Scientist: The target is the cell division ATP-binding protein FtsE: MSIIRLDGITKHYVAKGETCQALHDIQLTIKQGTIQGIIGFSGAGKSTLLRTINLLERPDSGKVWVNGVELTALTARALRQQRQSIGMIFQHFNLVQNATVEQNIGLPLEIAGIRAAERRQRIAEVLAMVGLEAKAKAYPAQLSGGQKQRVGIARALVTRPTILLCDEPTSALDPRTRDTILDFLQQLNRTMNLTLVLVTHEMAVVNAICHQVAVMDQGQIVEHFDFSAPARRPTSDIGRYLFGQPIREQRYG

The starting design is a minibinder of 63 residues: MTPAEKRRKKEAIDEIVEYHERRIRNGEADPEAFKPATMRELLQQLDLPMVLFLLITFFPPKN

How does it sit on the target?

Colleague: Every structure and outcome here is computed, not measured. The binder's third helix lays Pro49, Met50 and Phe53 around target Phe90, and Leu54 and Phe58 against target Pro108. Its second helix and the following loop cover target Asn94 and Val96, while Ile16, in its first helix, touches target Ile111.

Scientist: If the variant with Met39→Trp and Leu54→Gly were made, would it lose grip on the target?

Colleague: Yes, its predicted grip loosens greatly. In the second helix, Trp39 keeps methionine's contacts with target Leu107 and Glu110 but loses Ile111. In the third, Gly54 gives up leucine's packing against target Pro108 and Ile111. Glycine probably leaves a hollow and weakens the helix, though the bulky tryptophan may share the blame.

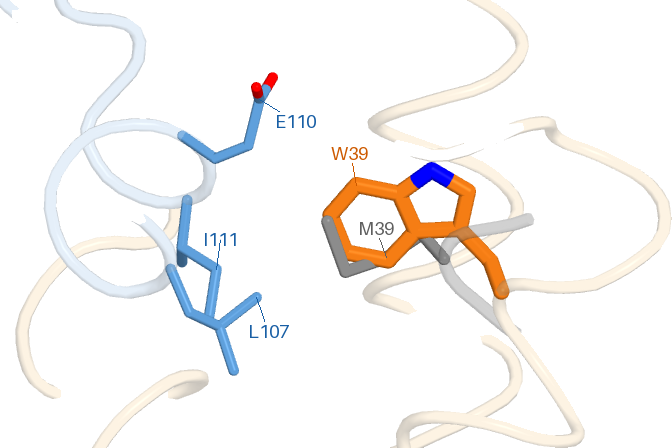
Met39→Trp beside target Leu107, Glu110 and Ile111, with the old side chain gray, the new one orange and target residues blue. These views use one predicted model apiece and draw its polar contacts as dashes; the text counts only contacts that most of the models share.

Scientist: Should I prioritize Asp47→Met when choosing which binders to make?

Colleague: Yes, predicted binding rises, and this variant becomes the baseline for comparison. In the loop before the third helix, Asp47 hydrogen-bonds to target Asn94 through both backbone and side chain. Methionine keeps the backbone bond and rests against target His92 and Asn94. The benefit may come from shedding a charge that is costly to shield from water, although contacts also shift elsewhere.

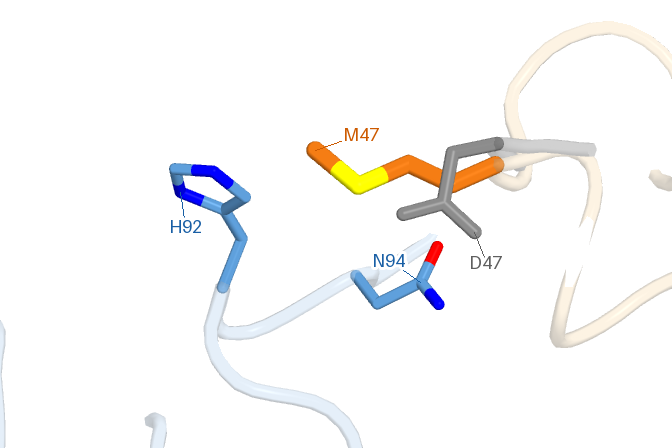
Asp47→Met beside target His92 and Asn94.

Scientist: What does Leu46→Lys do to the binder's affinity?

Colleague: It lowers predicted affinity sharply. Leu46, in that same loop, nestles against target Asn94 and Val96. The lysine variant cannot be placed reliably, so its contacts are unknown, but a charge plausibly fits poorly where leucine is tucked away.

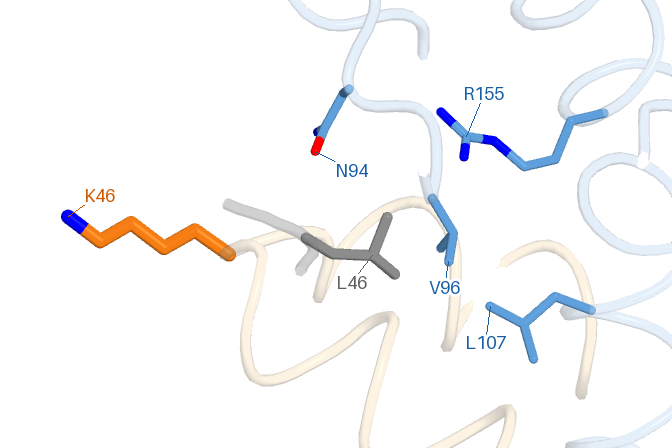
Leu46→Lys, laid onto the baseline's pose, with target Asn94, Val96, Leu107 and Arg155.

Scientist: If Asp30→Gln went into the binder, would the complex be more or less stable?

Colleague: Much less stable, by prediction. Asp30, in the loop after the first helix, touches target Ala116, hydrogen-bonds to its backbone and forms a salt bridge with target Arg119. Glutamine holds no lasting contact, and binder Glu32 loses its salt bridge to target Arg120 too. The short, acidic side chain seems to anchor this loop to a basic patch.

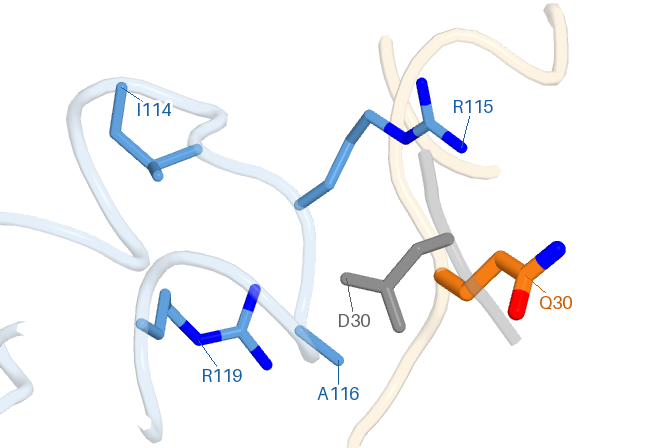
Asp30→Gln beside target Arg115, Ala116 and Arg119.

Scientist: Would a variant with Ala33→Pro and Leu42→Met lose grip?

Colleague: Yes, its modelled grip loosens. Loop position 33 only grazes the target either way. In the second helix, Met42 keeps leucine's contact with target Val96 and adds Gln103 and Leu107, while binder Glu32 slips off target Ala116. Proline may constrain the loop unfavorably, but neither mutation appears alone.

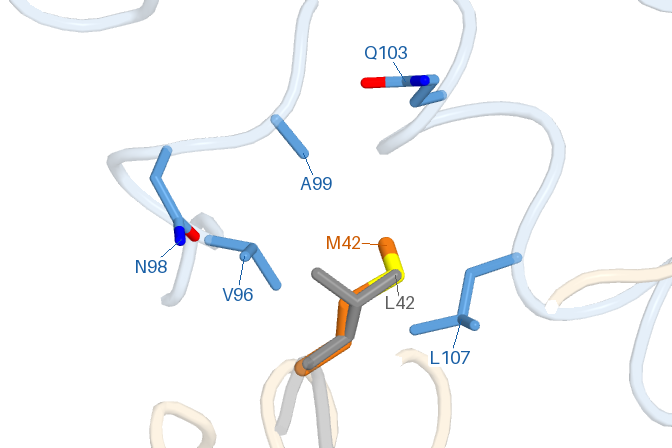
Leu42→Met beside target Val96, Gln103 and Leu107.

Scientist: Should I prioritize Gln45→Gly with Ile56→Leu?

Colleague: No, deprioritize it; predicted binding falls. Gln45, in the second helix, lies against target Val96 and hydrogen-bonds to target Asn98 and the Gln97 backbone; glycine loses nearly all of that. In the third helix, the new leucine keeps a backbone bond to target Arg83 but loses isoleucine's packing against target Leu56 and Arg83. Either loss could matter.

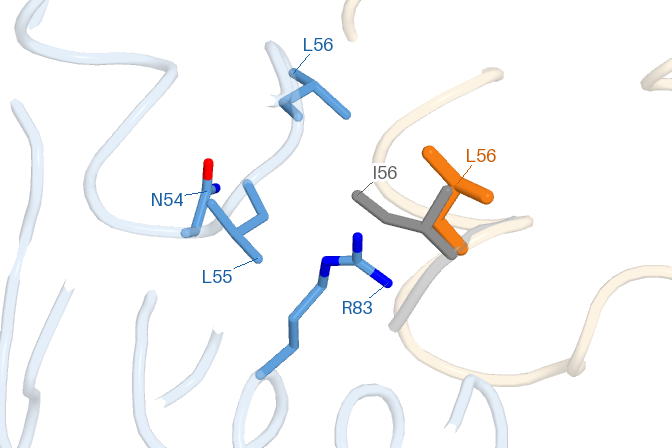
Binder Ile56→Leu beside target Leu55, Leu56 and Arg83.

Scientist: What do Phe34→Met and Leu42→Met together do to affinity?

Colleague: They raise predicted affinity, and both join the baseline. Met34, in the loop, retains phenylalanine's contacts with target Leu107 and Glu110 but releases Gln103. Met42 reaches beyond target Val96 to Ala99, Gln103 and Leu107. The two flexible side chains may share this surface better. Since Met42 also appears in the poorer proline variant, the credit goes to the pair.

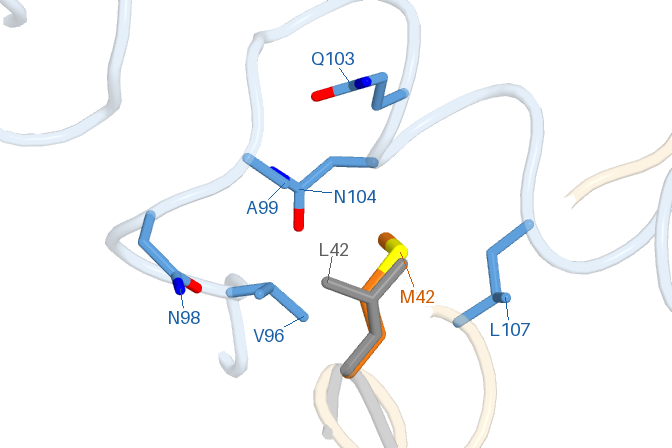
Leu42→Met beside target Val96, Ala99, Gln103 and Leu107.

Scientist: With Glu32→Val, would the complex be more or less stable?

Colleague: About equally stable in the prediction, so the baseline stays. Glu32, in the loop, touches target Ala116, bonds through its backbone to target Arg119 and pairs with target Arg120. Valine merely brushes the surface. The contacts don't explain the tolerance, though exposed salt bridges often contribute little.

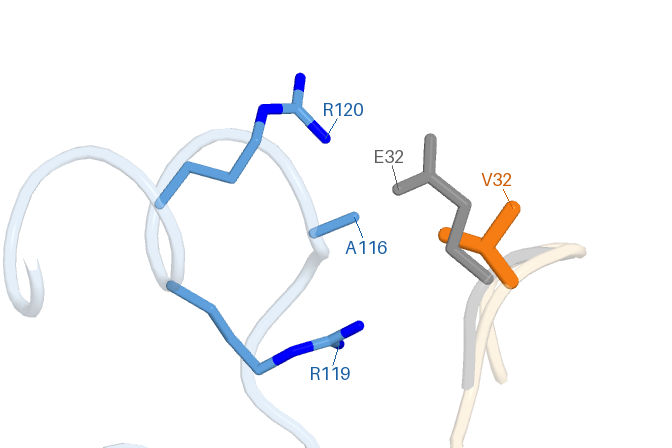
Glu32→Val beside target Ala116, Arg119 and Arg120.

Scientist: Would Ile56→Met with Phe58→Tyr cost the binder any grip?

Colleague: No, its expected grip stays about the same, and neither is carried forward. Both sit in the third helix. Methionine preserves isoleucine's contacts with target Leu56 and Arg83. Tyrosine keeps most of the ring's packing and adds a hydrogen bond to target Thr159, but loses contact with target Ile111 and Arg80. Gains and losses may cancel.

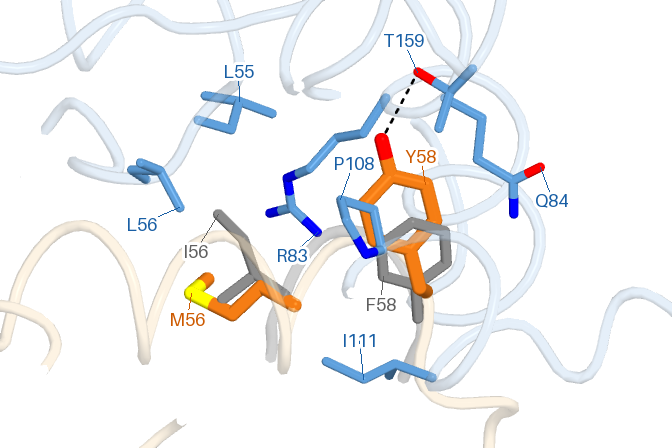
Phe58→Tyr and Ile56→Met beside target Leu56, Arg83, Pro108 and Thr159.

Scientist: Should I prioritize Ile16→Met?

Colleague: There is no particular reason to; predicted binding is essentially unchanged, and Ile16 stays. Either side chain reaches target Ile111 from the first helix, suggesting that both supply enough nonpolar surface.

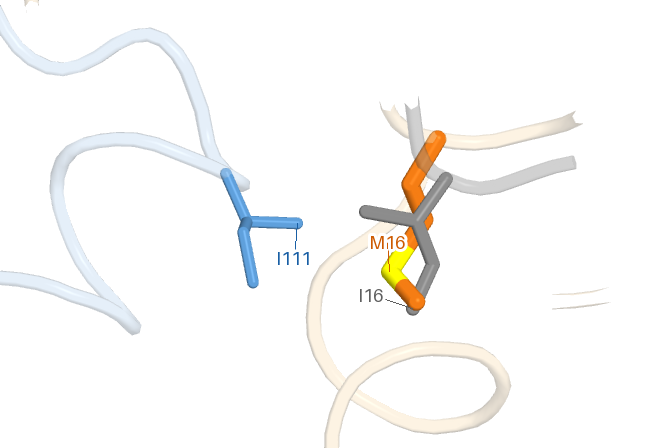
Ile16→Met beside target Ile111.

Scientist: What do Met42→Val and Leu46→Glu do to affinity?

Colleague: They lower computed affinity greatly. The shorter Val42 still touches target Val96 and Leu107 but misses Ala99 and Gln103. Glu46 trades leucine's packing against target Asn94 and Val96 for a salt bridge with target Arg155, and binder Met47 loses its backbone bond to target Asn94. Both charged replacements at 46 accompany large losses, suggesting a need for nonpolar packing, though valine may contribute here.

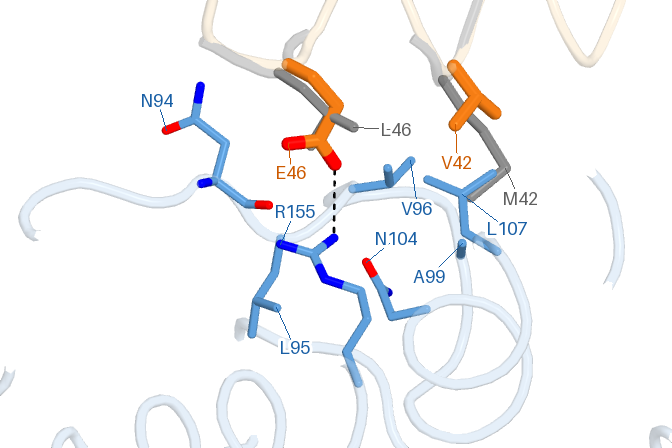
Met42→Val and Leu46→Glu beside target Asn94, Val96, Leu107 and Arg155.

Scientist: If Leu52→Met went in, would the complex be more or less stable?

Colleague: About equally stable, as modelled, so Leu52 remains. This third-helix position only skims target Leu56 with either side chain, so probably little is at stake.

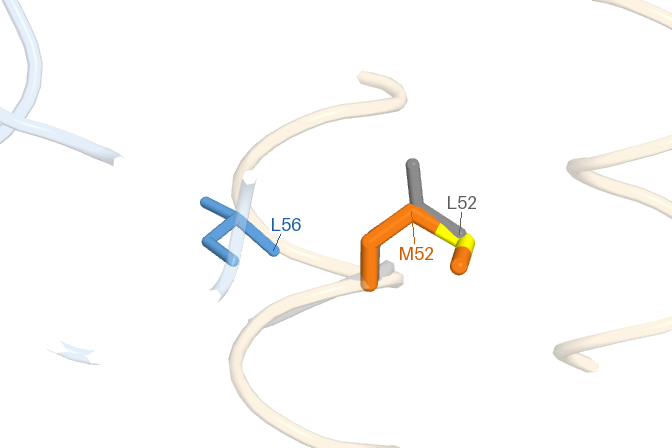
Leu52→Met beside target Leu56.

Scientist: If the Phe59→Val variant were made, would it lose grip?

Colleague: No, its predicted grip tightens, and it becomes the baseline. Phe59, just past the third helix, leans on target Ile111, whereas valine only grazes that residue and target Arg80. Binder Thr57 gains a backbone hydrogen bond to target Gln84. A smaller side chain may let the helix end settle, but the contacts don't fully explain the gain.

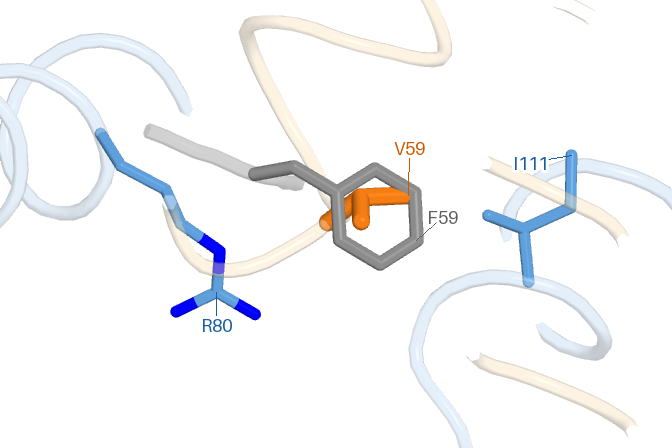
Phe59→Val beside target Arg80 and Ile111.

Scientist: Does Leu54→His deserve priority?

Colleague: No, binding is predicted to fall. Histidine still meets target Pro108 and Ile111 from the third helix, but its polar ring probably suits that nonpolar patch less well than leucine. Farther away, binder Asp30 loses its hold on target Ala116 and Arg119.

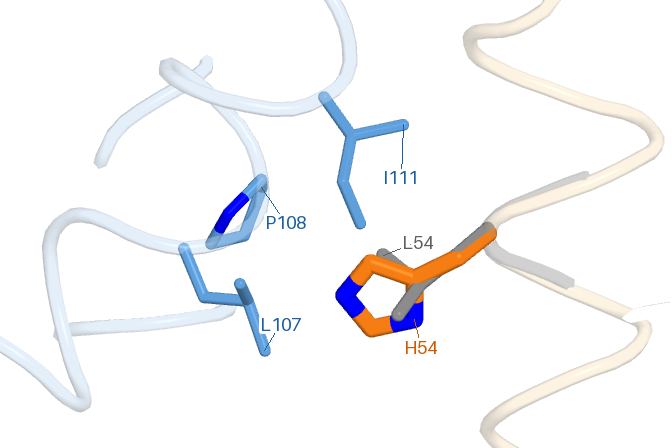
Leu54→His beside target Leu107, Pro108 and Ile111.

Scientist: What do Met47→Leu and Thr57→Ser do to affinity?

Colleague: Nothing meaningful; predicted affinity holds steady, and the baseline stands. Leu47 reproduces methionine's contacts with target His92 and Asn94. In the third helix, Ser57 loses threonine's packing against target Arg83 and Gln84 but keeps the backbone bond to the latter, so threonine's methyl group appears dispensable in this pairing.

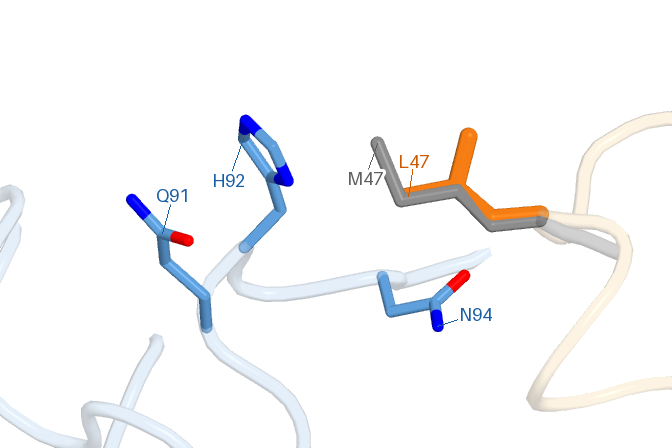
Met47→Leu beside target Gln91, His92 and Asn94.

Scientist: With Glu41→Ser and Met47→Ser, would the complex be more or less stable?

Colleague: The prediction is about equally stable, so neither is adopted. In the second helix, Glu41 has no persistent contact, and serine scarcely reaches target Asn98. Ser47 loses methionine's packing but hydrogen-bonds to target Asn94 through backbone and side chain, as aspartate does. With methionine, leucine and serine all tolerated, being uncharged may matter more here than size.

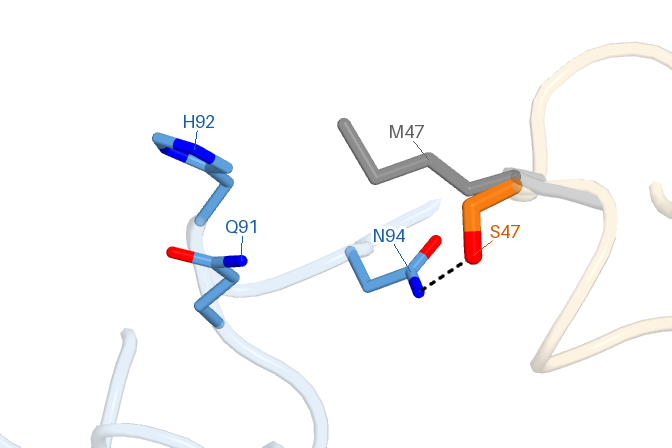
Met47→Ser beside target Gln91, His92 and Asn94.

Scientist: Which design comes out best overall?

Colleague: The one carrying Phe34→Met, Leu42→Met, Asp47→Met and Phe59→Val. Its predicted binding is far better than the starting design's, and its interface is modelled with confidence. Its sequence is: MTPAEKRRKKEAIDEIVEYHERRIRNGEADPEAMKPATMREMLQQLMLPMVLFLLITFVPPKN

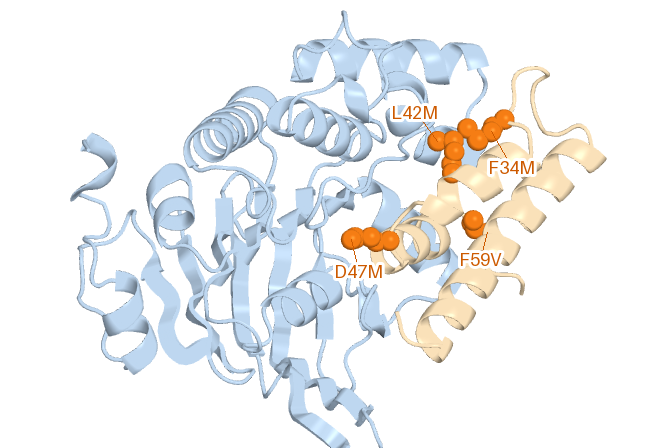
The whole final complex, with the target pale blue, the binder pale orange and side chains that differ from the start as orange spheres.

Scientist: So what does this target want from a binder?

Colleague: The predictions favor a nonpolar core: binder Leu46 against target Asn94 and Val96, binder Leu54 against target Pro108 and Ile111, and the binder's Met34 and Met42 together around target Leu107. Binder Pro49, Met50 and Phe53 cover target Phe90, though no variant probes them. Around that core, they favor the binder keeping Asp30 facing target Arg119, an uncharged residue at 47 and valine over phenylalanine at 59. Paired mutations suggest keeping Gln45's hydrogen bonds, isoleucine or methionine at 56, and either phenylalanine or tyrosine at 58. Binder positions 16, 32 and 52 show some latitude.

The predictions argue against charge at binder position 46, glycine or a polar ring at 54, losing the acid at 30 and, less certainly, proline at 33. An added contact alone is no assurance of better predicted binding, especially when it displaces nonpolar packing.